Changing a minibinder against a Microlunatus acetyltransferase

The target is an N-acetyltransferase of the GNAT superfamily from Microlunatus, possibly one domain of the full protein. Its site is a run of loops and short helices that mixes prolines and leucines with acidic residues. The binder is an 86-residue minibinder with three helices.

Target sequence: MATSELHDSAVRVLSAAFLDDPVLSWAFPDRQTRPTALNLVLAAFLRNGRLRTIEDGDRLRAVAVWCSPAEHEVPAPDQPDPVLIPHLGRLAELGRLLDDRYPGDADHRYLRVIGVGPKDRGRGYGGALLAEGLAECDAAGLPAYLEASAPRNAALYARHGFRPYGPPIQLPDGPELFPLWREPAPKITNRTESRP

Starting binder sequence: MTAEEVRNNAAWYVGFNFTLESLLREIEKFKKRLEEEEDEEVKEALEDLLDLLEELAEKRRRRREAWEERERRRDRRGDRRDRRRR

A model of the two together, with the target as the first chain:
Amino acid sequence: MATSELHDSAVRVLSAAFLDDPVLSWAFPDRQTRPTALNLVLAAFLRNGRLRTIEDGDRLRAVAVWCSPAEHEVPAPDQPDPVLIPHLGRLAELGRLLDDRYPGDADHRYLRVIGVGPKDRGRGYGGALLAEGLAECDAAGLPAYLEASAPRNAALYARHGFRPYGPPIQLPDGPELFPLWREPAPKITNRTESRP
Amino acid sequence: MTAEEVRNNAAWYVGFNFTLESLLREIEKFKKRLEEEEDEEVKEALEDLLDLLEELAEKRRRRREAWEERERRRDRRGDRRDRRRR
Repeated sequence: MATSELHDSAVRVLSAAFLDDPVLSWAFPDRQTRPTALNLVLAAFLRNGRLRTIEDGDRLRAVAVWCSPAEHEVPAPDQPDPVLIPHLGRLAELGRLLDDRYPGDADHRYLRVIGVGPKDRGRGYGGALLAEGLAECDAAGLPAYLEASAPRNAALYARHGFRPYGPPIQLPDGPELFPLWREPAPKITNRTESRP
Repeated sequence: MTAEEVRNNAAWYVGFNFTLESLLREIEKFKKRLEEEEDEEVKEALEDLLDLLEELAEKRRRRREAWEERERRRDRRGDRRDRRRR
């Protein structure tokens, strides 16, 4: 119940954050109806992953969903939602291209989505939330993987140690996506003696 | 079920990364549907859909096997810090 309300709020924040995202604009070209399609897709992503948030007061500022390899897959609903049917051609192309590049045989953590509410951008919330998730990756000794959907985020990811994972993905008549990989930070351990 | 509806199902399974369990359930559903179908265009679409679903399921199976093998190796070492200890 409280978790369901949190997930609904998270979907709303992410939908607003991705409203003008180049890749999702390509998949859902009608901006007026795009939010309905975004809500469906983003709600599906939240069902099988680990939600991380930054809250300030009673307001969600930033939302991320992280997945282990076991959480990368999502349970199928019985039928496609009718809202998505006109878009299945583009969604299939996107899904195929992403799946071809996904590092499915390597252990890692996958950043499925990260977004900051439009009114809260430019205050460091995205970077802070990303840093928190990457600290968890470092503690586990695990790499991180993501597909960047907008060039404006590339500098943020590079500052956090993400490097290109193969060439960009070119969507037909659309933008590029940028698969990125980050090795965990090394742990420092005394090898022979304690130090004060 | 029309051939177009079958082809929409194919795009659905390509567009989203569904679990192995979901894919196996769908394979059994469509095999049963194929056995009952008499329309040749629909049968051909169902055969194509089943071929796709089997490919996707095999890909998911390989990913799960790799993940499970990595977990077994980690468990055999018996230490959450085994990457640093020798």

Structures and outcomes alike come from computation, and no binding has been measured. Each trial alters the incumbent, the best design so far. Changed residues always belong to the binder, and the partners they touch belong to the target.

Trial 1 changes alanine 66 to lysine in the third helix, where the alanine has no steady partner. The change is predicted to be harmless, with no advantage, and the incumbent stays. Lys66 rests against Asp105 but forms no salt bridge, which may be why the added charge earns nothing.

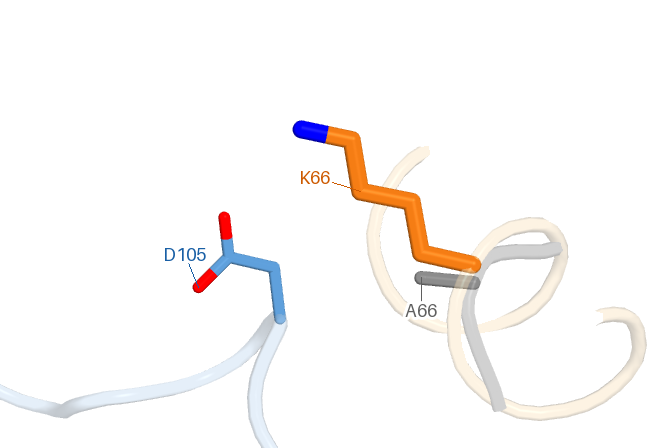
Alanine 66 to lysine beside target Asp105, with the old side chain gray, the new one orange and target residues blue. Throughout, dashed lines are the polar contacts of just the one model drawn; a bond that most other predictions lack is treated as absent in the text.

Trial 2 changes tryptophan 67 to lysine. The tryptophan, also in the third helix, lies against Pro69 and Asp107. The predicted effect is neutral, and the change is not kept. Lys67 finds no lasting partner, while binder Lys59 gains a salt bridge to Asp100. Either the ring contributes little here or its loss is offset.

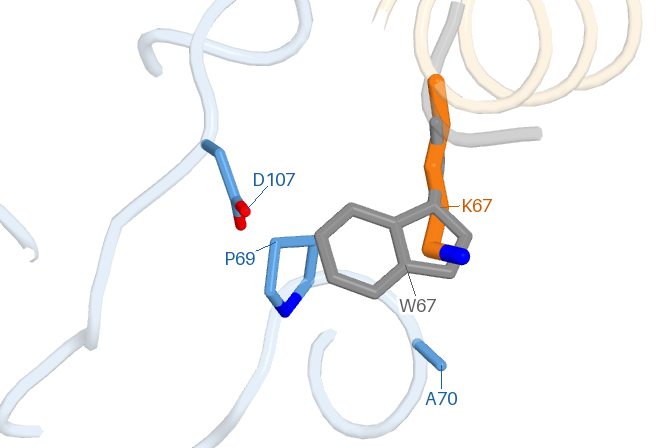
Tryptophan 67 to lysine, with target Pro69, Ala70 and Asp107.

Trial 3 changes phenylalanine 16 to leucine, arginine 74 to phenylalanine and arginine 83 to isoleucine. Phe16, in the loop after the first helix, contacts Val41 and Leu91. Arg74, in the third helix, pairs with Asp107, and Arg83 in the tail has no steady contact. The set is predicted to destabilize the complex and is dropped. Leu16 only grazes Val41, Phe45 and Val74, and the other new residues engage nothing. Thinner hydrophobic packing and the lost salt bridge are both plausible causes.

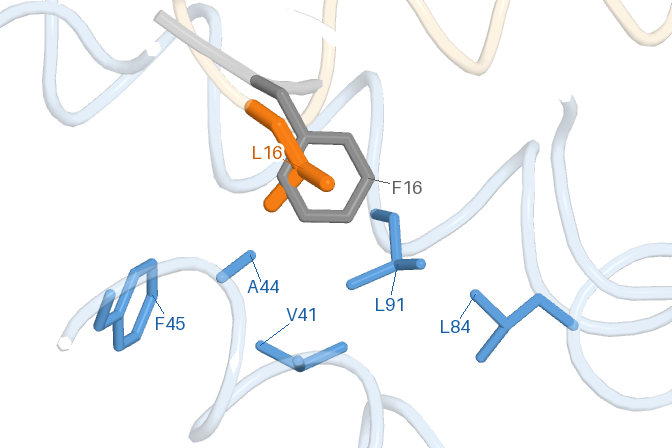
Phenylalanine 16 to leucine, with target Val41, Ala44, Phe45, Leu84 and Leu91.

Trial 4 changes threonine 19 to methionine. This loop residue lies along Glu73, Val74 and Pro75, and its backbone hydrogen-bonds to that of Val74. The change is predicted to be harmful, so threonine stays. Met19 keeps the backbone bond but no longer packs against Val74. Nearby, binder Phe18 loses Val74 and Pro77, and binder Ser22 loses its hydrogen bond to Ala76. The long side chain may unsettle a closely fitted loop.

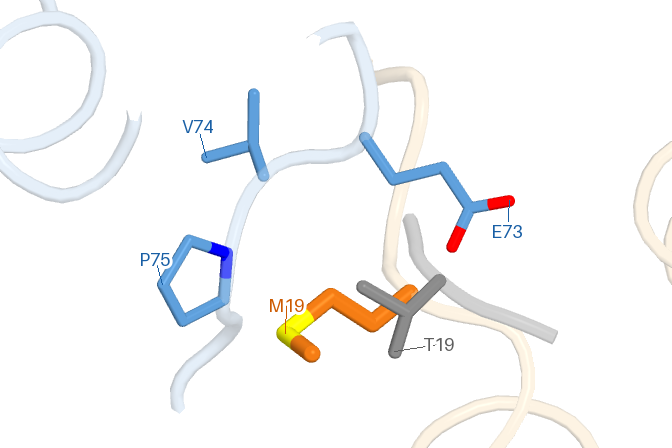
Threonine 19 to methionine, with target Glu73, Val74 and Pro75.

Trial 5 changes arginine 63 to alanine, arginine 83 to tyrosine and arginine 84 to glutamate. From the third helix, Arg63 makes a salt bridge and a hydrogen bond with Asp99 and touches Gly104. In the tail, Arg83 is free and Arg84 sits near the like charge of Lys187. Together the changes are predicted to destabilize the complex, and none is kept. Ala63 and Glu84 have no steady partners, and Tyr83 merely brushes Lys187. Stripping position 63 of its contacts is the likeliest cost, though the trial does not isolate it.

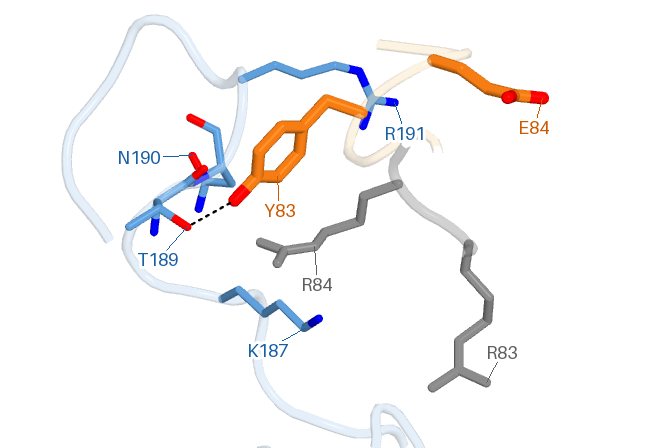
Arginine 83 to tyrosine and arginine 84 to glutamate, with the old binder laid onto the new pose near target Lys187, Thr189, Asn190 and Arg191.

Trial 6 changes tryptophan 12 to tyrosine and valine 14 to alanine, both in the first helix. Trp12 covers Pro77, Pro80, Leu84 and Leu88, and Val14 meets Ala92. The pair is predicted to be harmless but no improvement, leaving the incumbent in place. Tyr12 trades Leu84 for Gln79, and Ala14 still reaches Ala92. Smaller side chains appear to serve about as well here.

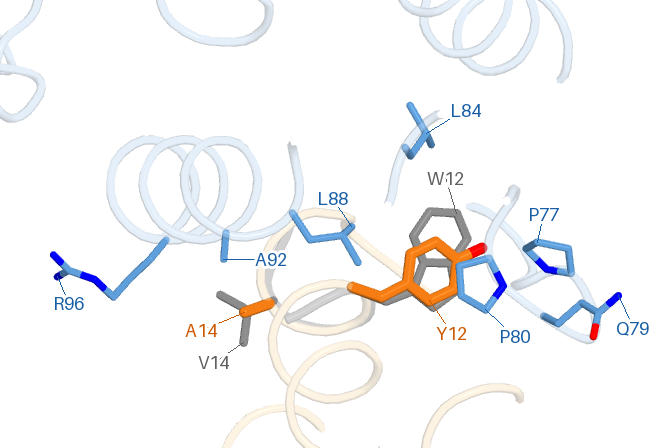
Tryptophan 12 to tyrosine and valine 14 to alanine, with target Pro77, Gln79, Pro80, Leu84, Leu88, Ala92 and Arg96.

Trial 7 changes glycine 15 to alanine and arginine 63 to tryptophan. Gly15, at the end of the first helix, skims Leu91, Ala92 and Gly95, while Arg63 holds Asp99 and touches Gly104. The pair is predicted to stabilize the complex and becomes the incumbent. Ala15 settles against Leu91, a contact that binder Phe16 gives up, and Trp63 spreads across His72, Asp99, Tyr102 and Gly104. Alanine generally suits a helix better than glycine, and broad ring packing may outweigh the lost salt bridge. Either change could supply the gain.

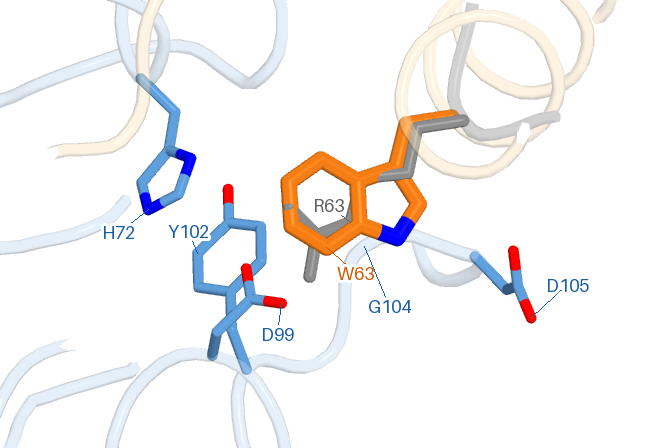
Arginine 63 to tryptophan, with target His72, Asp99, Tyr102, Gly104 and Asp105.

Trial 8 changes valine 14 to glutamate and lysine 29 to arginine. Val14 now touches Ala92 and Arg96, and Lys29 in the second helix has no regular partner. These changes are predicted to be helpful, and both are carried forward. Glu14 retains Ala92 and forms a salt bridge with Arg96, while Arg29 shows no steady contact in this model. The new charge pair is the more evident explanation, although it is not tested alone.

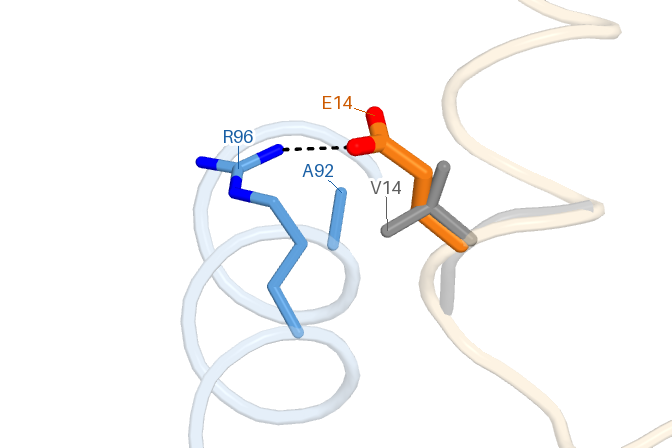
Valine 14 to glutamate, with target Ala92 and Arg96.

Trial 9 changes arginine 60 to histidine in the third helix. In the incumbent, the arginine lies against Glu73 and forms a salt bridge with Asp99. The change is predicted to destabilize the complex severely and is rejected. His60 hydrogen-bonds to Glu73 but loses Asp99, and binder Asn17 and Ser22 lose hydrogen bonds to the target backbone. Histidine, shorter and mostly uncharged, probably cannot serve both acidic residues as arginine does.

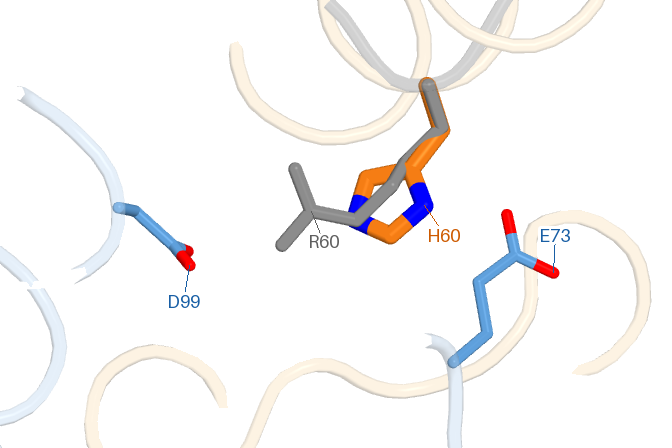
Arginine 60 to histidine, with target Glu73 and Asp99.

Trial 10 changes serine 22 to isoleucine and tryptophan 63 to lysine. Ser22, in the second helix, touches Ala76 and hydrogen-bonds to its backbone, and Trp63 rests on His72, Tyr102 and Gly104. The pair is predicted to be very harmful, so the incumbent stands. Ile22 contacts Pro75 but has no hydroxyl for the hydrogen bond, and Lys63 scarcely reaches His72. Both losses may matter, and lysine does not recover the salt bridge that arginine made at position 63.

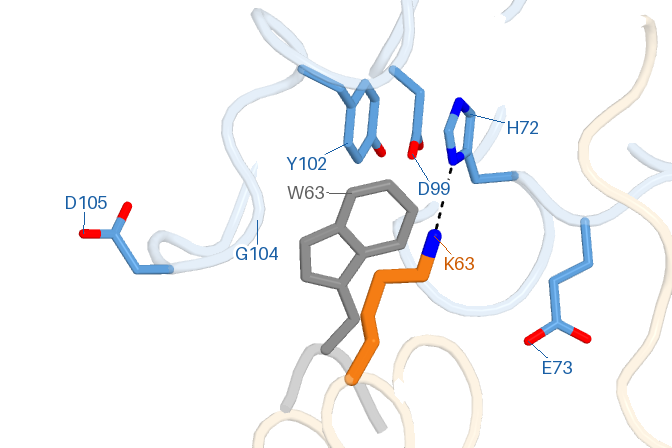
Tryptophan 63 to lysine, with target His72, Glu73, Asp99, Tyr102, Gly104 and Asp105.

Trial 11 changes tryptophan 67 to arginine, at a point when the ring sits against target Pro69 and Ala70. This change is predicted to stabilize the complex, giving a new incumbent. Arg67 touches Pro69, Gly104, Asp105 and Ala106 and hydrogen-bonds to the Gly104 backbone, although binder Arg70 and Arg74 lose their salt bridges to Asp107. Since lysine made no difference in an earlier background, arginine's reach and hydrogen bonding may count for more than its charge.

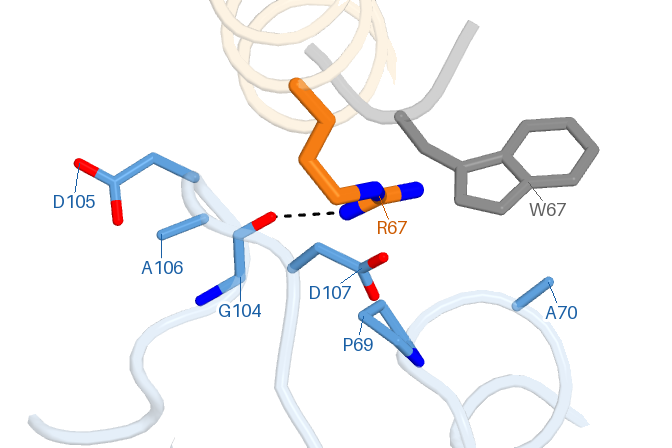
Tryptophan 67 to arginine, with target Pro69, Ala70, Gly104, Asp105, Ala106 and Asp107.

Trial 12 changes asparagine 9 to histidine, tryptophan 12 to threonine and arginine 70 to tryptophan. In the first helix, Asn9 grazes Pro80, and Trp12 covers Pro77, Pro80, Leu84 and Leu88. In the third, Arg70 bonds to Asp105 through charge and backbone and touches Ala106. The combination is predicted to be helpful and becomes the incumbent. Thr12 makes only faint contact, but His9 meets Gln79 and Pro80, and binder Asn8 gains Pro80 and Leu88. Trp70 lies across Pro69, Asp105, Ala106 and Asp107, hydrogen-bonding to the last. These additions may more than repay the ring lost at position 12, though their shares cannot be separated.

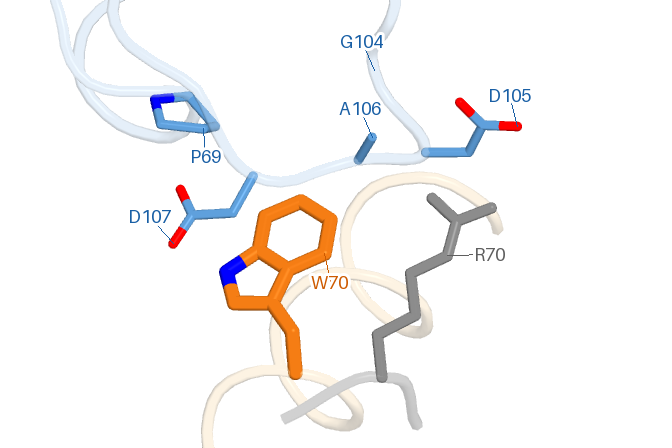
Arginine 70 to tryptophan, with target Pro69, Gly104, Asp105, Ala106 and Asp107.

Trial 13 changes arginine 60 to tyrosine and tryptophan 70 to asparagine. Arg60 spans Glu73 and Asp99, and Trp70 covers Pro69 and the loop from Asp105 to Asp107. The pair is predicted to destabilize the complex greatly and is discarded. The variant cannot be placed reliably on the target, so its contacts are unknown. The result fits the need for arginine suggested by histidine at position 60, but removing the tryptophan may contribute too.

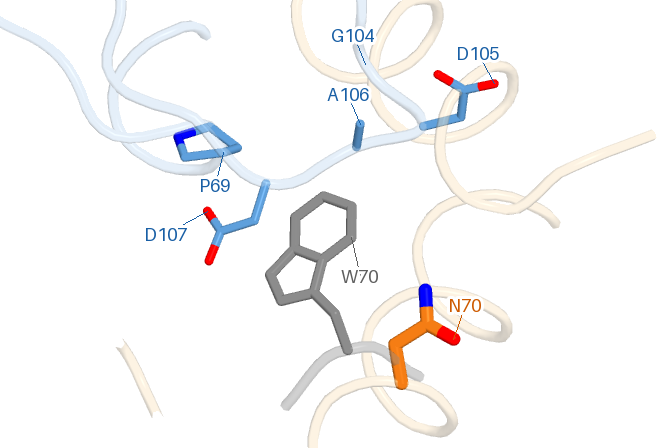
Tryptophan 70 to asparagine, with the variant laid onto the earlier design's pose beside target Pro69, Gly104, Asp105, Ala106 and Asp107.

Trial 14 changes threonine 19 to serine, arginine 29 to lysine and arginine 83 to tyrosine. Thr19 touches Glu73 and Val74, Arg29 by now hydrogen-bonds to the Asp78 backbone, and Arg83 remains free. The set is predicted to be harmful and is not adopted. Ser19 keeps the backbone bond to Val74 but, like methionine, loses the packing against it. Lys29 hardly reaches Asp78, Tyr83 engages nothing, and binder Trp70 loses Pro69 and Asp105. Any of these losses could be responsible.

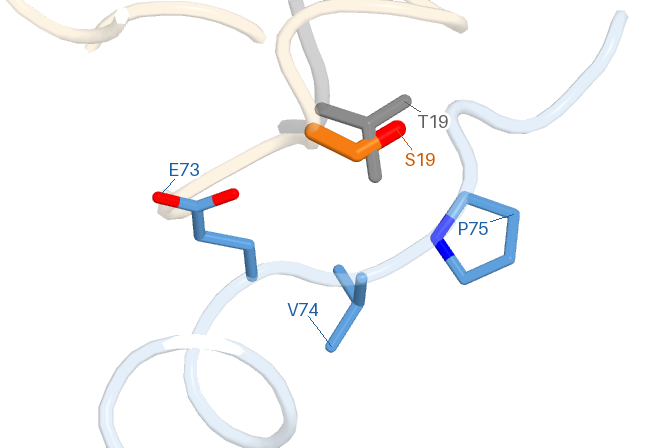
Threonine 19 to serine, with target Glu73, Val74 and Pro75.

Trial 15 changes threonine 19 to asparagine and arginine 83 to aspartate, again starting from a threonine against Glu73 and Val74 and an unengaged tail residue. The complex is predicted to be about as stable as before, and the incumbent stays. Asn19 preserves both contacts and the backbone bond, while Asp83 has no steady partner. Position 19 seems to accept a side chain near threonine's size that still packs against Val74.

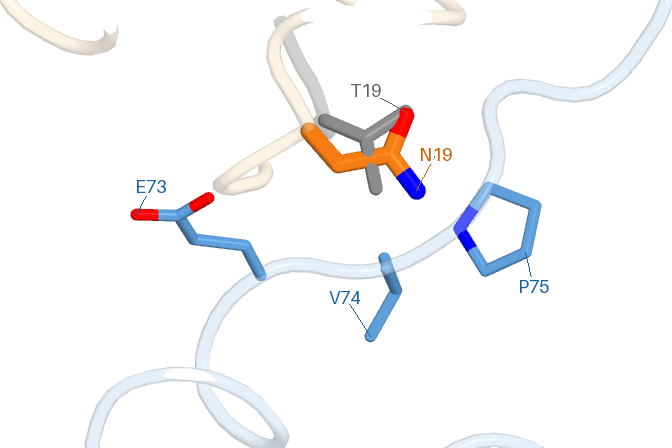
Threonine 19 to asparagine, with target Glu73, Val74 and Pro75.

The best design overall comes from trial 12 and carries His9, Thr12, Glu14, Ala15, Arg29, Trp63, Arg67 and Trp70. It is predicted to form a far more stable complex than the starting binder, with a confidently modelled interface.

Final binder sequence: MTAEEVRNHAATYEAFNFTLESLLREIERFKKRLEEEEDEEVKEALEDLLDLLEELAEKRRRWREAREEWERRRDRRGDRRDRRRR

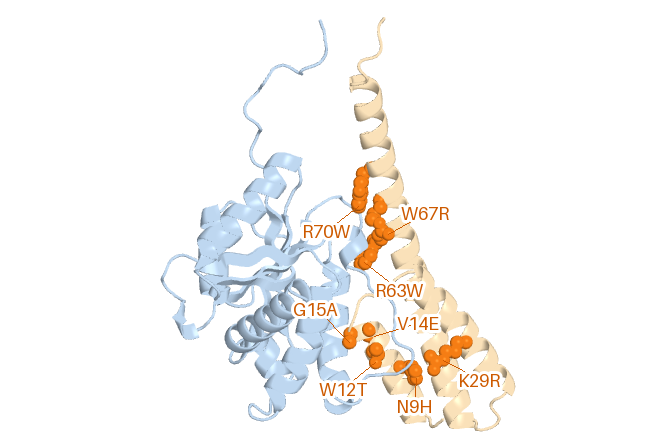
The whole final complex, with the target pale blue, the binder pale orange and side chains that differ from the start as orange spheres.

The predictions favor a binder that follows the target's loop from His72 to Asp78. Binder Asn17 and Thr19 pair with the Val74 backbone, Phe18 lies along the loop, and Ser22, Arg25 and Arg29 hydrogen-bond to its backbone further on. Position 19 suits threonine or asparagine. In the first helix, the favored design has alanine at 15 against Leu91 and glutamate at 14 opposite Arg96, and it needs no large ring at 12 when Asn8 and His9 cover the Pro80 region.

On the third helix, the clearest predicted preference is arginine at 60, between target Glu73 and Asp99. The favored design also has tryptophan at 63 over His72, Tyr102 and Gly104, and tryptophan at 70 over Pro69 and Asp105 to Asp107, where binder Arg74 adds a salt bridge. Arginine is preferred at 67, although in the final model it touches only target Ala70.

The predictions argue against methionine at 19 and histidine at 60. Less certainly, because they came with other changes, they disfavor leucine at 16, serine at 19, isoleucine at 22, tyrosine at 60, alanine or lysine at 63, asparagine at 70 and phenylalanine at 74. Despite the acidic site, adding lysine at 66 or 67 brings no predicted benefit, so positive charge appears useful only where it reaches a specific partner.